# Editing an antibody against a PadR domain protein

The target is a transcription regulator PadR N-terminal domain-containing protein from unclassified Chloroflexota, possibly just one domain of it: MEPFVMVLLAGGATHGYAIVGELAQLGITNGAVDVGQVYRTLRDLEEAGLVRSSWTTGTGPARRDYELTDGGHAALDEWGAVMKERARLVAEFEARYLEVVAVRRRQAT

The starting antibody Fv, with its heavy chain (HC) and light chain (LC) each numbered sequentially: VH: EVQLVESGGGLVQPGGSLRLSCAASGFTISDYAMHWVRQAPGKGLEWVASIIPKRGLTSYADSVKGRFTISADTSKNTAYLQMNSLRAEDTAVYYCARDMQEVTEDVGPRGDLLYWGQGTLVTVSS VL: DIQMTQSPSSLSASVGDRVTITCRASQSIFNVLAWYQQKPGKAPKLLIYSASTLQSGVPSRFSGSRSGTDFTLTISSLQPEDFATYYCQQGDKGLTFGQGTKVEIK

Co-folded model of the target and the binder:
């Protein structure tokens, strides 16, 4: 969950409700993403110095807004490299599995 | 049962003042953000102001900043909208509404307006 | 400022019709969008929040969806009580309503 929370903050999400909505749409968890989970993750990131927050007022109701710190952006870049390698491995698995399925179909006919 | 009852609407001259009240029952207003939304006759909805009574945080639409003041009296479970320097374009039905989300230390309002009052009409005319 | 462009402004439909109403945000608002129903002389009623989550007590014929900055309210089979004006509302940066869609009897 943490890398996705960080990349959403970098992409312009500033509050937990936007993050909850995006995580649910992406299907990152096996269950429903609740707002409590997202806010606990944001608190953990703030305690680690990777995000900072404040209560803000603007043209709408006041809310707690979050942004990445410089350390948060650096940590996100490290996650970017990790995720690039994970994507390569997922693609490798998929290619091998599709070949297994193709062989099995030919043998069944 | 959650109820919101607006009062204090009426006819007022341009430049005049009016105070709207929103009496709440079935919940404690310090636990939620309270909102004012207005609707000019035959027109759509426009957010006006919000308050988080627990934190004393207020916010206003640009069209009313400096003229309107939102407040709450938690001992009376009532929110208020003080409207000064009224203009013809302020003519509308004014609704109060409660946010869906209970405000906590970490969690603020959602901006989803779950409970609404019946509205009170403000007419600004010479 | 986020603008919400709602279309159509009005439509005529018969009982049983499938009705769709769209709302476009001028920039990303993520899933932070609500739909309201308003009947004449009444306050608005929350139907859907978070783009697609149905509020308690709202009939299942109502649904919401999102594609990027385009949001859709769908009524799968229009009922007599569904003739009303519908508003979308973003809550990501401020609170901004669309101009409304009036659904009328054909």
């Amino acid at each position: 969950m943490e890398p996705f929370v960080m990349v959403l903050l970098a992409g312009g999400a500033t509050h937990g409700y936007a993050i909850v909505g995006e995580l649910a749409q992406l299907g990152i968890t096996n269950g429903a993403v609740d707002v409590g989970q997202v806010y606990r993750t944001l608190r953990d990131l703030e305690e680690a110095g990777l995000v900072r927050s404040s209560w803000t007022t603007g043209t709408g109701p006041a809310r707690r807004d979050y942004e990445l710190t410089d350390g948060g952006h650096a940590a996100l870049d490290e996650w970017g490299a990790v995720m690039k390698e994970r994507a390569r491995l997922v693609a490798e698995f998929e290619a091998r599995y599709l070949e297994v399925v193709a062989v099995r179909r030919r043998q069944a006919t | 049962e959650v109820q919101l009852v607006e009062s204090g609407g009426g006819l007022v001259q341009p430049g005049g003042s009016l105070r709207l009240s929103c009496a709440a029952s079935g919940f404690t207003i310090s636990d939620y953000a309270m909102h004012w939304v207005r609707q000019a006759p035959g027109k759509g909805l426009e957010w006006v102001a919000s308050i988080i009574p627990k934190r004393g945080l207020t916010s206003y639409a640009d069209s009313v900043k400096g003229r309107f003041t939102i407040s709450a009296d938690t001992s009376k479970n009532t929110a208020y909208l003080q409207m000064n320097s009224l203009r013809a374009e302020d003519t509308a039905v004014y609704y109060c509404a409660r946010d869906m989300q209970e405000v906590t230390e970490d969690v603020g309002p959602r901006g989803d307006l779950l409970y609404w009052g019946q509205g009170t009409l403000v007419t600004v005319s010479s | 400022d986020i603008q919400m462009t709602q279309s159509p402004s009005s439509l005529s439909a018969s009982v049983g019709d499938r009705v769709t109403i769209t709302c476009r945000a001028s920039q990303s608002i993520f899933n932070v969008l609500a739909w309201y129903q308003q009947k004449p002389g009444k306050a608005p009623k929350l139907l859907i929040y978070s783009a697609s989550t149905l509020q308690s007590g709202v009939p299942s014929r109502f649904s919401g969806s999102r594609s990027g900055t385009d949001f859709t309210l769908t009524i799968s089979s229009l009922q007599p009580e569904d003739f009303a004006t519908y508003y979308c509302q973003q809550g990501d940066k401020g609170l901004t309503f669309g101009q409304g869609t009036k659904v009328e009897i054909k």

Every structure and outcome here comes from computation, and none from measurement.

## Step 1: HC Arg55→Val and LC Val32→His

This variant is predicted to bind less strongly than the reference, which for now is the starting antibody. In CDR-H2, HC Arg55 lies against the target's Trp55, which the shorter valine hardly reaches. (Residues without an HC or LC label are always the target's.) In CDR-L1, histidine at LC 32 trades a contact with Ala18 for one with His15. HC Asp106 also loses its salt bridge to Arg64. Either edit could be responsible, and neither is kept.

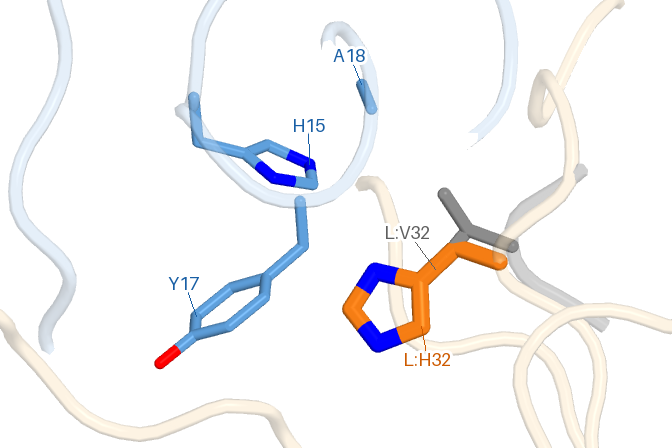
LC Val32→His near His15, Tyr17 and Ala18, with the old side chain gray, the new one orange and the target's residues blue. Each close-up shows one of several predicted models, with close polar atoms joined by dashes; the discussion ignores those that don't recur across predictions.

## Step 2: LC Phe30→Ile and LC Val32→Tyr

Incorporating these edits is expected to reduce affinity. The broad ring of LC Phe30 covers Gly12, Ala13, Ala18 and Glu22, while isoleucine reaches only Ala13 and Glu22. Tyrosine at LC 32 moves from Ala18 to His15, as histidine did. Both positions thus let go of Ala18, a small nonpolar patch on a helix, which may explain the decline.

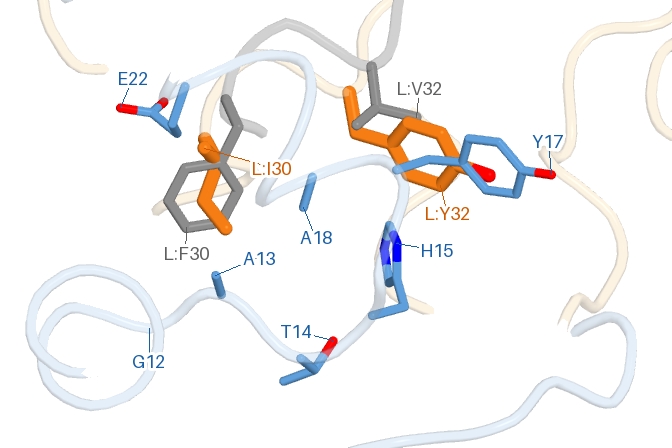
LC Phe30→Ile and LC Val32→Tyr, with target residues including Gly12, Ala13, His15, Ala18 and Glu22.

## Step 3: HC Leu57→Asn and HC Ser59→His

This variant is a worse predicted binder than the reference. Asparagine at HC 57 keeps leucine's contact with Ala62 but gives up Trp55. HC Ser59 hydrogen-bonds to the backbone of Gly60; histidine retains that bond, adds one to Gly58 and presses against the loop from Gly60 to Ala62. Meanwhile, the framework residue HC Trp47 loses Pro61. The new contacts may not repay the lost nonpolar ones.

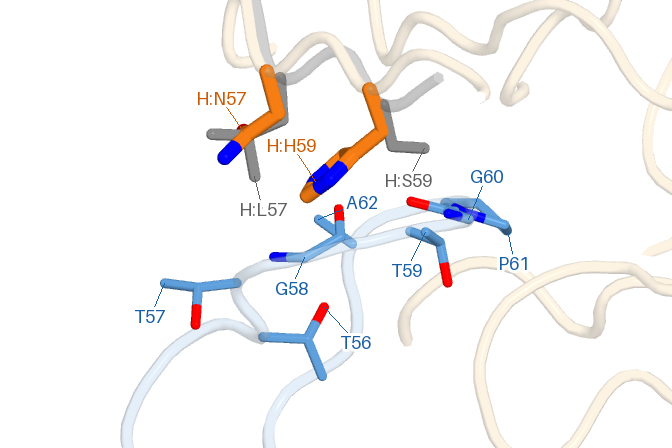
HC Ser59→His and HC Leu57→Asn beside the target stretch from Thr56 to Ala62.

## Step 4: HC Ser59→Gly and LC Asp92→Phe

The computed effect on binding is favorable, and this variant becomes the reference. In CDR-L3, phenylalanine at LC 92 keeps the backbone hydrogen bonds to His15 and Arg63. It replaces aspartate's side-chain bond to His15 with packing against His15 and Ala18, a plausible gain on a surface offering a ring and a methyl group. Glycine at HC 59 gives up the hydrogen bond to Gly60, and whether it helps or is merely tolerated is unclear.

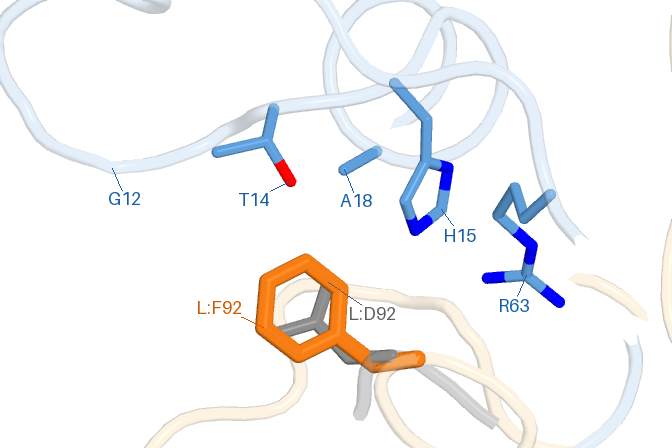
LC Asp92→Phe with Gly12, Thr14, His15, Ala18 and Arg63.

## Step 5: HC Val107→Ile and LC Asn31→Ser

This variant is modelled to bind more strongly than the reference, so both edits carry forward. In CDR-H3, HC Val107 rests on Tyr39, and isoleucine's extra carbon extends that hydrophobic contact to Val35 on the same helix. Serine at LC 31 stays against Gly21, exchanging asparagine's hydrogen bond to that residue's backbone for one to Gln25. Either change could contribute.

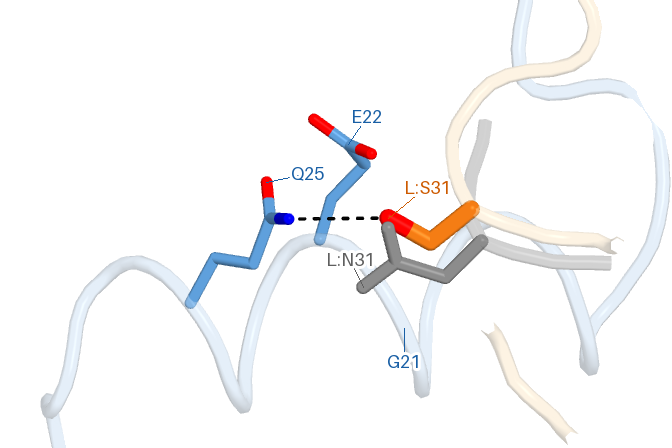
LC Asn31→Ser with Gly21, Glu22 and Gln25.

## Step 6: HC Asp106→Glu and HC Gly108→Ala

These edits are expected to leave affinity about where it is, so the reference stays. HC Asp106 forms salt bridges with Arg43 and Arg64, whereas glutamate pairs only with Arg43 and packs against it. Alanine at HC 108 loses glycine's backbone hydrogen bond to Tyr17 but touches Trp55, and HC Asp112 now bonds to Tyr17. Gains and losses seem to cancel.

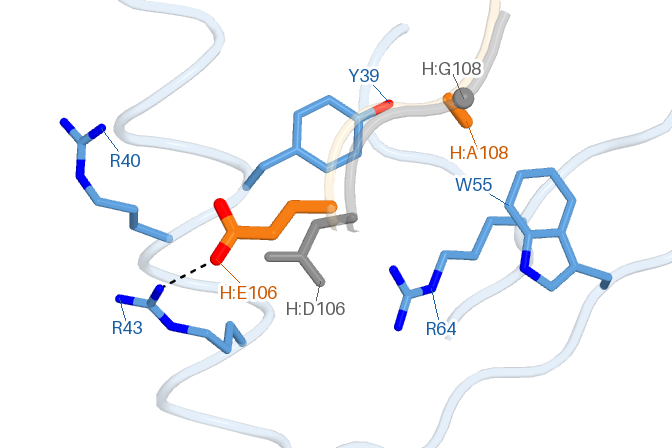
HC Asp106→Glu and HC Gly108→Ala with Tyr39, Arg40, Arg43, Trp55 and Arg64.

## Step 7: HC Gln101→Phe and HC Ile107→Thr

The predictions make this variant a worse binder than the reference. HC Gln101, in CDR-H3, only grazes Tyr17 and Val35, and phenylalanine finds no lasting contact at all. Threonine at HC 107, smaller and more polar than isoleucine, holds Tyr39 but lets go of Val35. That lost packing is a plausible cost, though HC Gly108 also loses its bond to Tyr17.

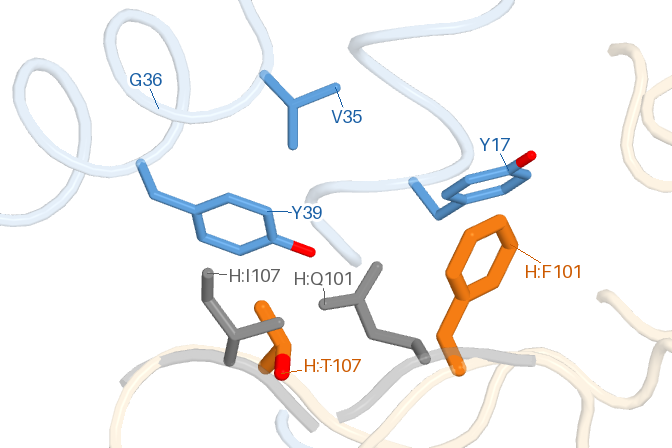
HC Ile107→Thr and HC Gln101→Phe with Tyr17, Val35, Gly36 and Tyr39.

## Step 8: HC Asp106→Ser and LC Val32→Asn

For binding, the computed call is unfavorable. Uncharged serine at HC 106 loses both salt bridges, to Arg43 and Arg64. Since the variant with glutamate held level, negative charge here probably matters more than exact length. Asparagine at LC 32 only skims His15 and Ala18, where valine packs in the reference, and HC Ile107 slips off Val35.

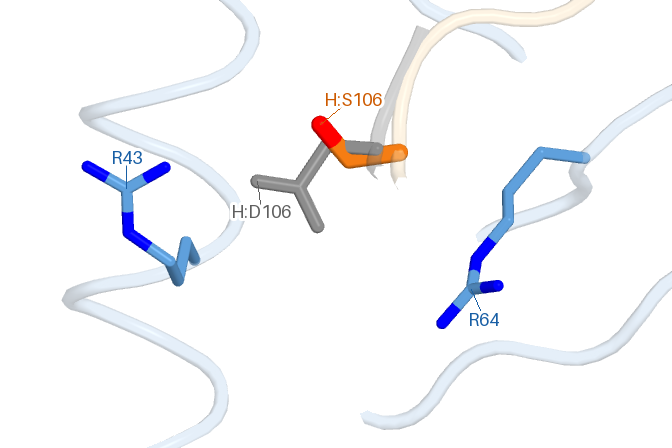
HC Asp106→Ser with Arg43 and Arg64.

## Step 9: HC Arg55→Glu and HC Ile107→Thr

This variant is predicted to bind more weakly than the reference. Glutamate at HC 55 lies on Trp55 as arginine does, so its contacts reveal little about the result. Threonine at HC 107 again keeps Tyr39 and loses Val35. Seeing the same loss alongside a different partner edit strengthens the inference that this site prefers a larger hydrophobic side chain.

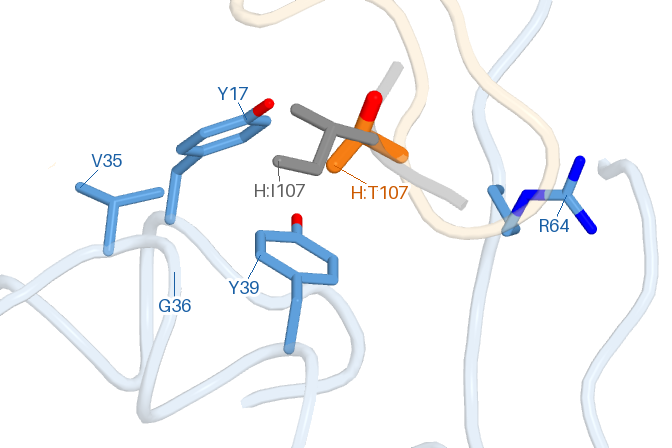
HC Ile107→Thr with Tyr17, Val35, Gly36, Tyr39 and Arg64.

## Step 10: LC Ser31→Asn and LC Phe92→Asn

Making these edits is expected to lower affinity. Restoring asparagine at LC 31 keeps the Gly21 contact but removes the hydrogen bond to Gln25. Asparagine at LC 92 hydrogen-bonds to His15, much as the original aspartate did, but lacks phenylalanine's packing on His15 and Ala18. A polar bond seems a poor substitute for the ring, although the two edits cannot be separated.

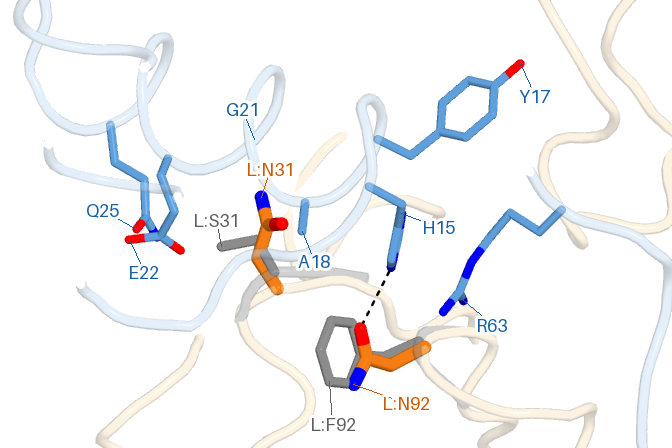
LC Phe92→Asn and LC Ser31→Asn, with target residues including His15, Ala18, Gly21, Gln25 and Arg63.

## Step 11: HC Ser50→Glu and HC Leu57→Phe

This variant is about as good a predicted binder as the reference, and is not adopted. Glutamate at HC 50, in CDR-H2, keeps serine's contact with Pro61 and adds a hydrogen bond to the Ala62 backbone. Phenylalanine at HC 57 covers Trp55, Thr57 and Ala62, just as leucine does. Nearby, HC His35 loses Pro61 and HC Ile52 loses Trp55 and Ala62, perhaps offsetting the new bond.

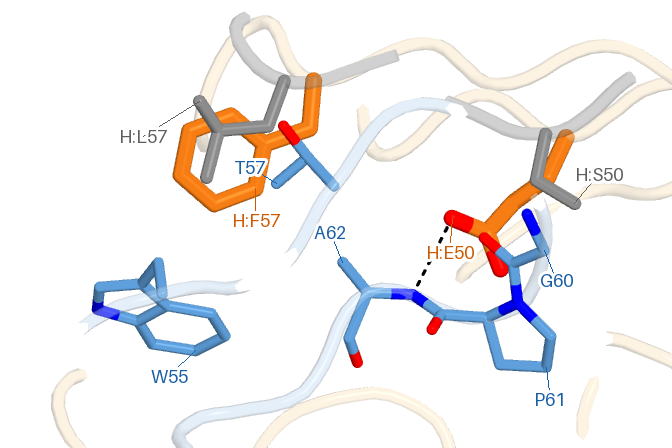
HC Leu57→Phe and HC Ser50→Glu with Trp55, Thr57, Gly60, Pro61 and Ala62.

## Step 12: HC Gly59→Tyr and HC Gln101→Glu

The modelled effect on binding is strongly unfavorable. Where glycine just brushes the target loop, tyrosine at HC 59 lies along Gly58, Gly60, Pro61 and Ala62 and bonds to the Ala62 backbone. But HC Trp47 and HC Ser50 lose Pro61, and HC Ile52 loses Trp55. Histidine here also came with a loss of the HC Trp47 contact, suggesting that bulk unseats the loop. Glutamate at HC 101 moves into contact with Tyr17, and its new charge may share the blame.

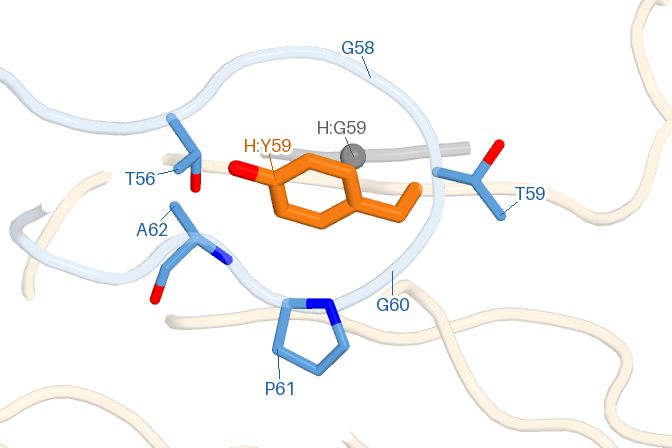
HC Gly59→Tyr beside Thr56 and the target loop from Gly58 to Ala62.

## Step 13: HC Ala33→Glu and HC Gly108→Asp

This variant is predicted to bind more strongly than the reference and takes its place. HC Ala33, in CDR-H1, has no stable contact, but glutamate reaches Arg63 and forms a salt bridge. Aspartate at HC 108 gives up the backbone bond to Tyr17, packs against Tyr39 and Arg64, and pairs with Arg64's charge. HC Asp112 picks up Tyr17.

Matching the two neighboring arginines with acids appears to outweigh the costs, which include LC Phe92's backbone bond to Arg63 and the approach of positively charged HC Arg55 to Arg64.

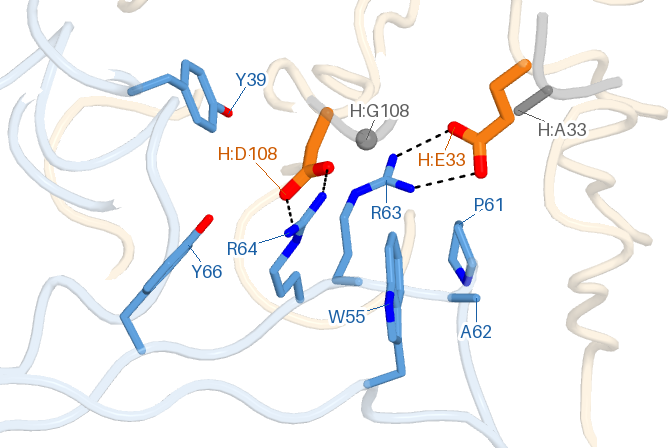
HC Gly108→Asp and HC Ala33→Glu, with target residues including Tyr39, Arg63 and Arg64.

## Step 14: HC Ser50→Tyr and LC Phe92→Thr

Incorporating this pair is expected to reduce affinity sharply. Threonine at LC 92 still touches His15 but loses the backbone bond to it and the packing on Ala18. Tyrosine at HC 50 keeps Pro61 and adds Gly60 and a bond to the Ala62 backbone, yet HC Ile52 and HC Arg55 come off Trp55, and HC Leu57 comes off Ala62. The ring may crowd a space that accommodates serine or flexible glutamate.

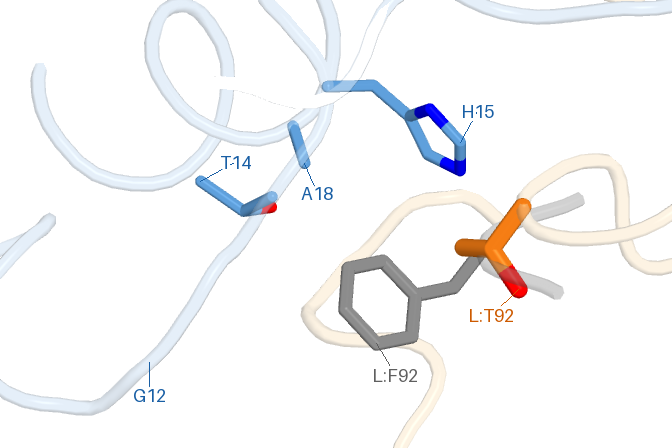
LC Phe92→Thr with Gly12, Thr14, His15 and Ala18.

## Step 15: HC Ile52→Trp and HC Asp108→Tyr

This variant is a weaker predicted binder than the reference. Tryptophan at HC 52 sits on Trp55, as isoleucine does, without gaining another partner. Tyrosine at HC 108 keeps Tyr39 and Arg64 and adds Trp55, but replaces the Arg64 salt bridge with a hydrogen bond. HC Glu105 also loses its backbone bond to Arg64. The extra aromatic surface probably fails to make up for the lost charge pair.

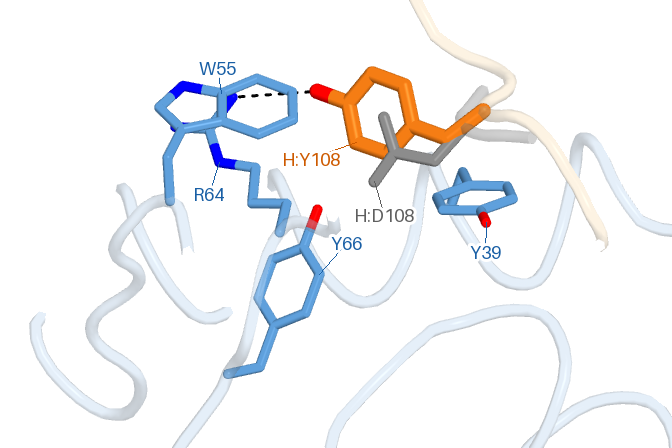
HC Asp108→Tyr with Tyr39, Trp55, Arg64 and Tyr66.

## The resulting design

The best design overall comes from step 13. It carries HC Ala33→Glu, HC Ser59→Gly, HC Val107→Ile, HC Gly108→Asp, LC Asn31→Ser and LC Asp92→Phe. Its predicted binding is far better than the starting antibody's, and its interface is modelled with confidence.

Its sequence is: VH: EVQLVESGGGLVQPGGSLRLSCAASGFTISDYEMHWVRQAPGKGLEWVASIIPKRGLTGYADSVKGRFTISADTSKNTAYLQMNSLRAEDTAVYYCARDMQEVTEDIDPRGDLLYWGQGTLVTVSS VL: DIQMTQSPSSLSASVGDRVTITCRASQSIFSVLAWYQQKPGKAPKLLIYSASTLQSGVPSRFSGSRSGTDFTLTISSLQPEDFATYYCQQGFKGLTFGQGTKVEIK

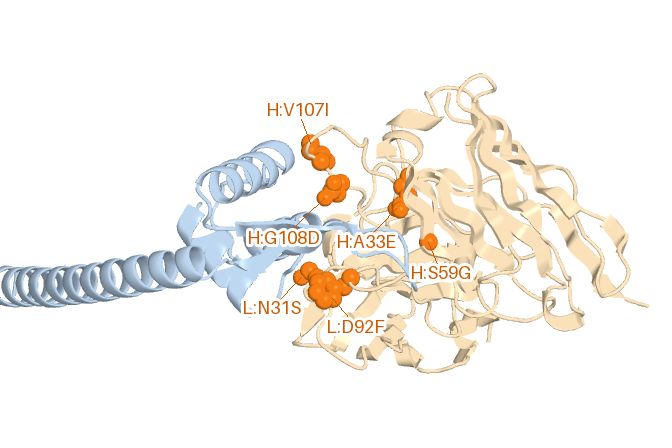
The whole final complex, with the target pale blue, the antibody pale orange and the side chains that differ from the start as orange spheres.

## What this target wants from a binder

Because the edits come in pairs, each preference is an inference. The predictions favor acids facing the target's arginines: glutamate at HC 33 for Arg63, aspartate at HC 108 for Arg64, and aspartate or glutamate at HC 106 for Arg43.

They also favor well-fitted hydrophobic side chains: isoleucine at HC 107 across Val35 and Tyr39, phenylalanine at LC 92 over His15 and Ala18, and leucine or phenylalanine at HC 57 on Trp55 and Ala62. In CDR-L1, the favored set is LC Phe30 over Gly12, Ala13 and Glu22, LC Ser31 bonding to Glu22 in the final model, and compact LC Val32 on Tyr17 and Ala18.

The predictions argue against making these hydrophobic positions polar, removing the acids, or placing rings at HC 50 and HC 59. The target loop around Pro61 seems to need room to settle against HC Trp47 and LC Leu95, and extra contacts there bring no predicted gain when they displace existing ones.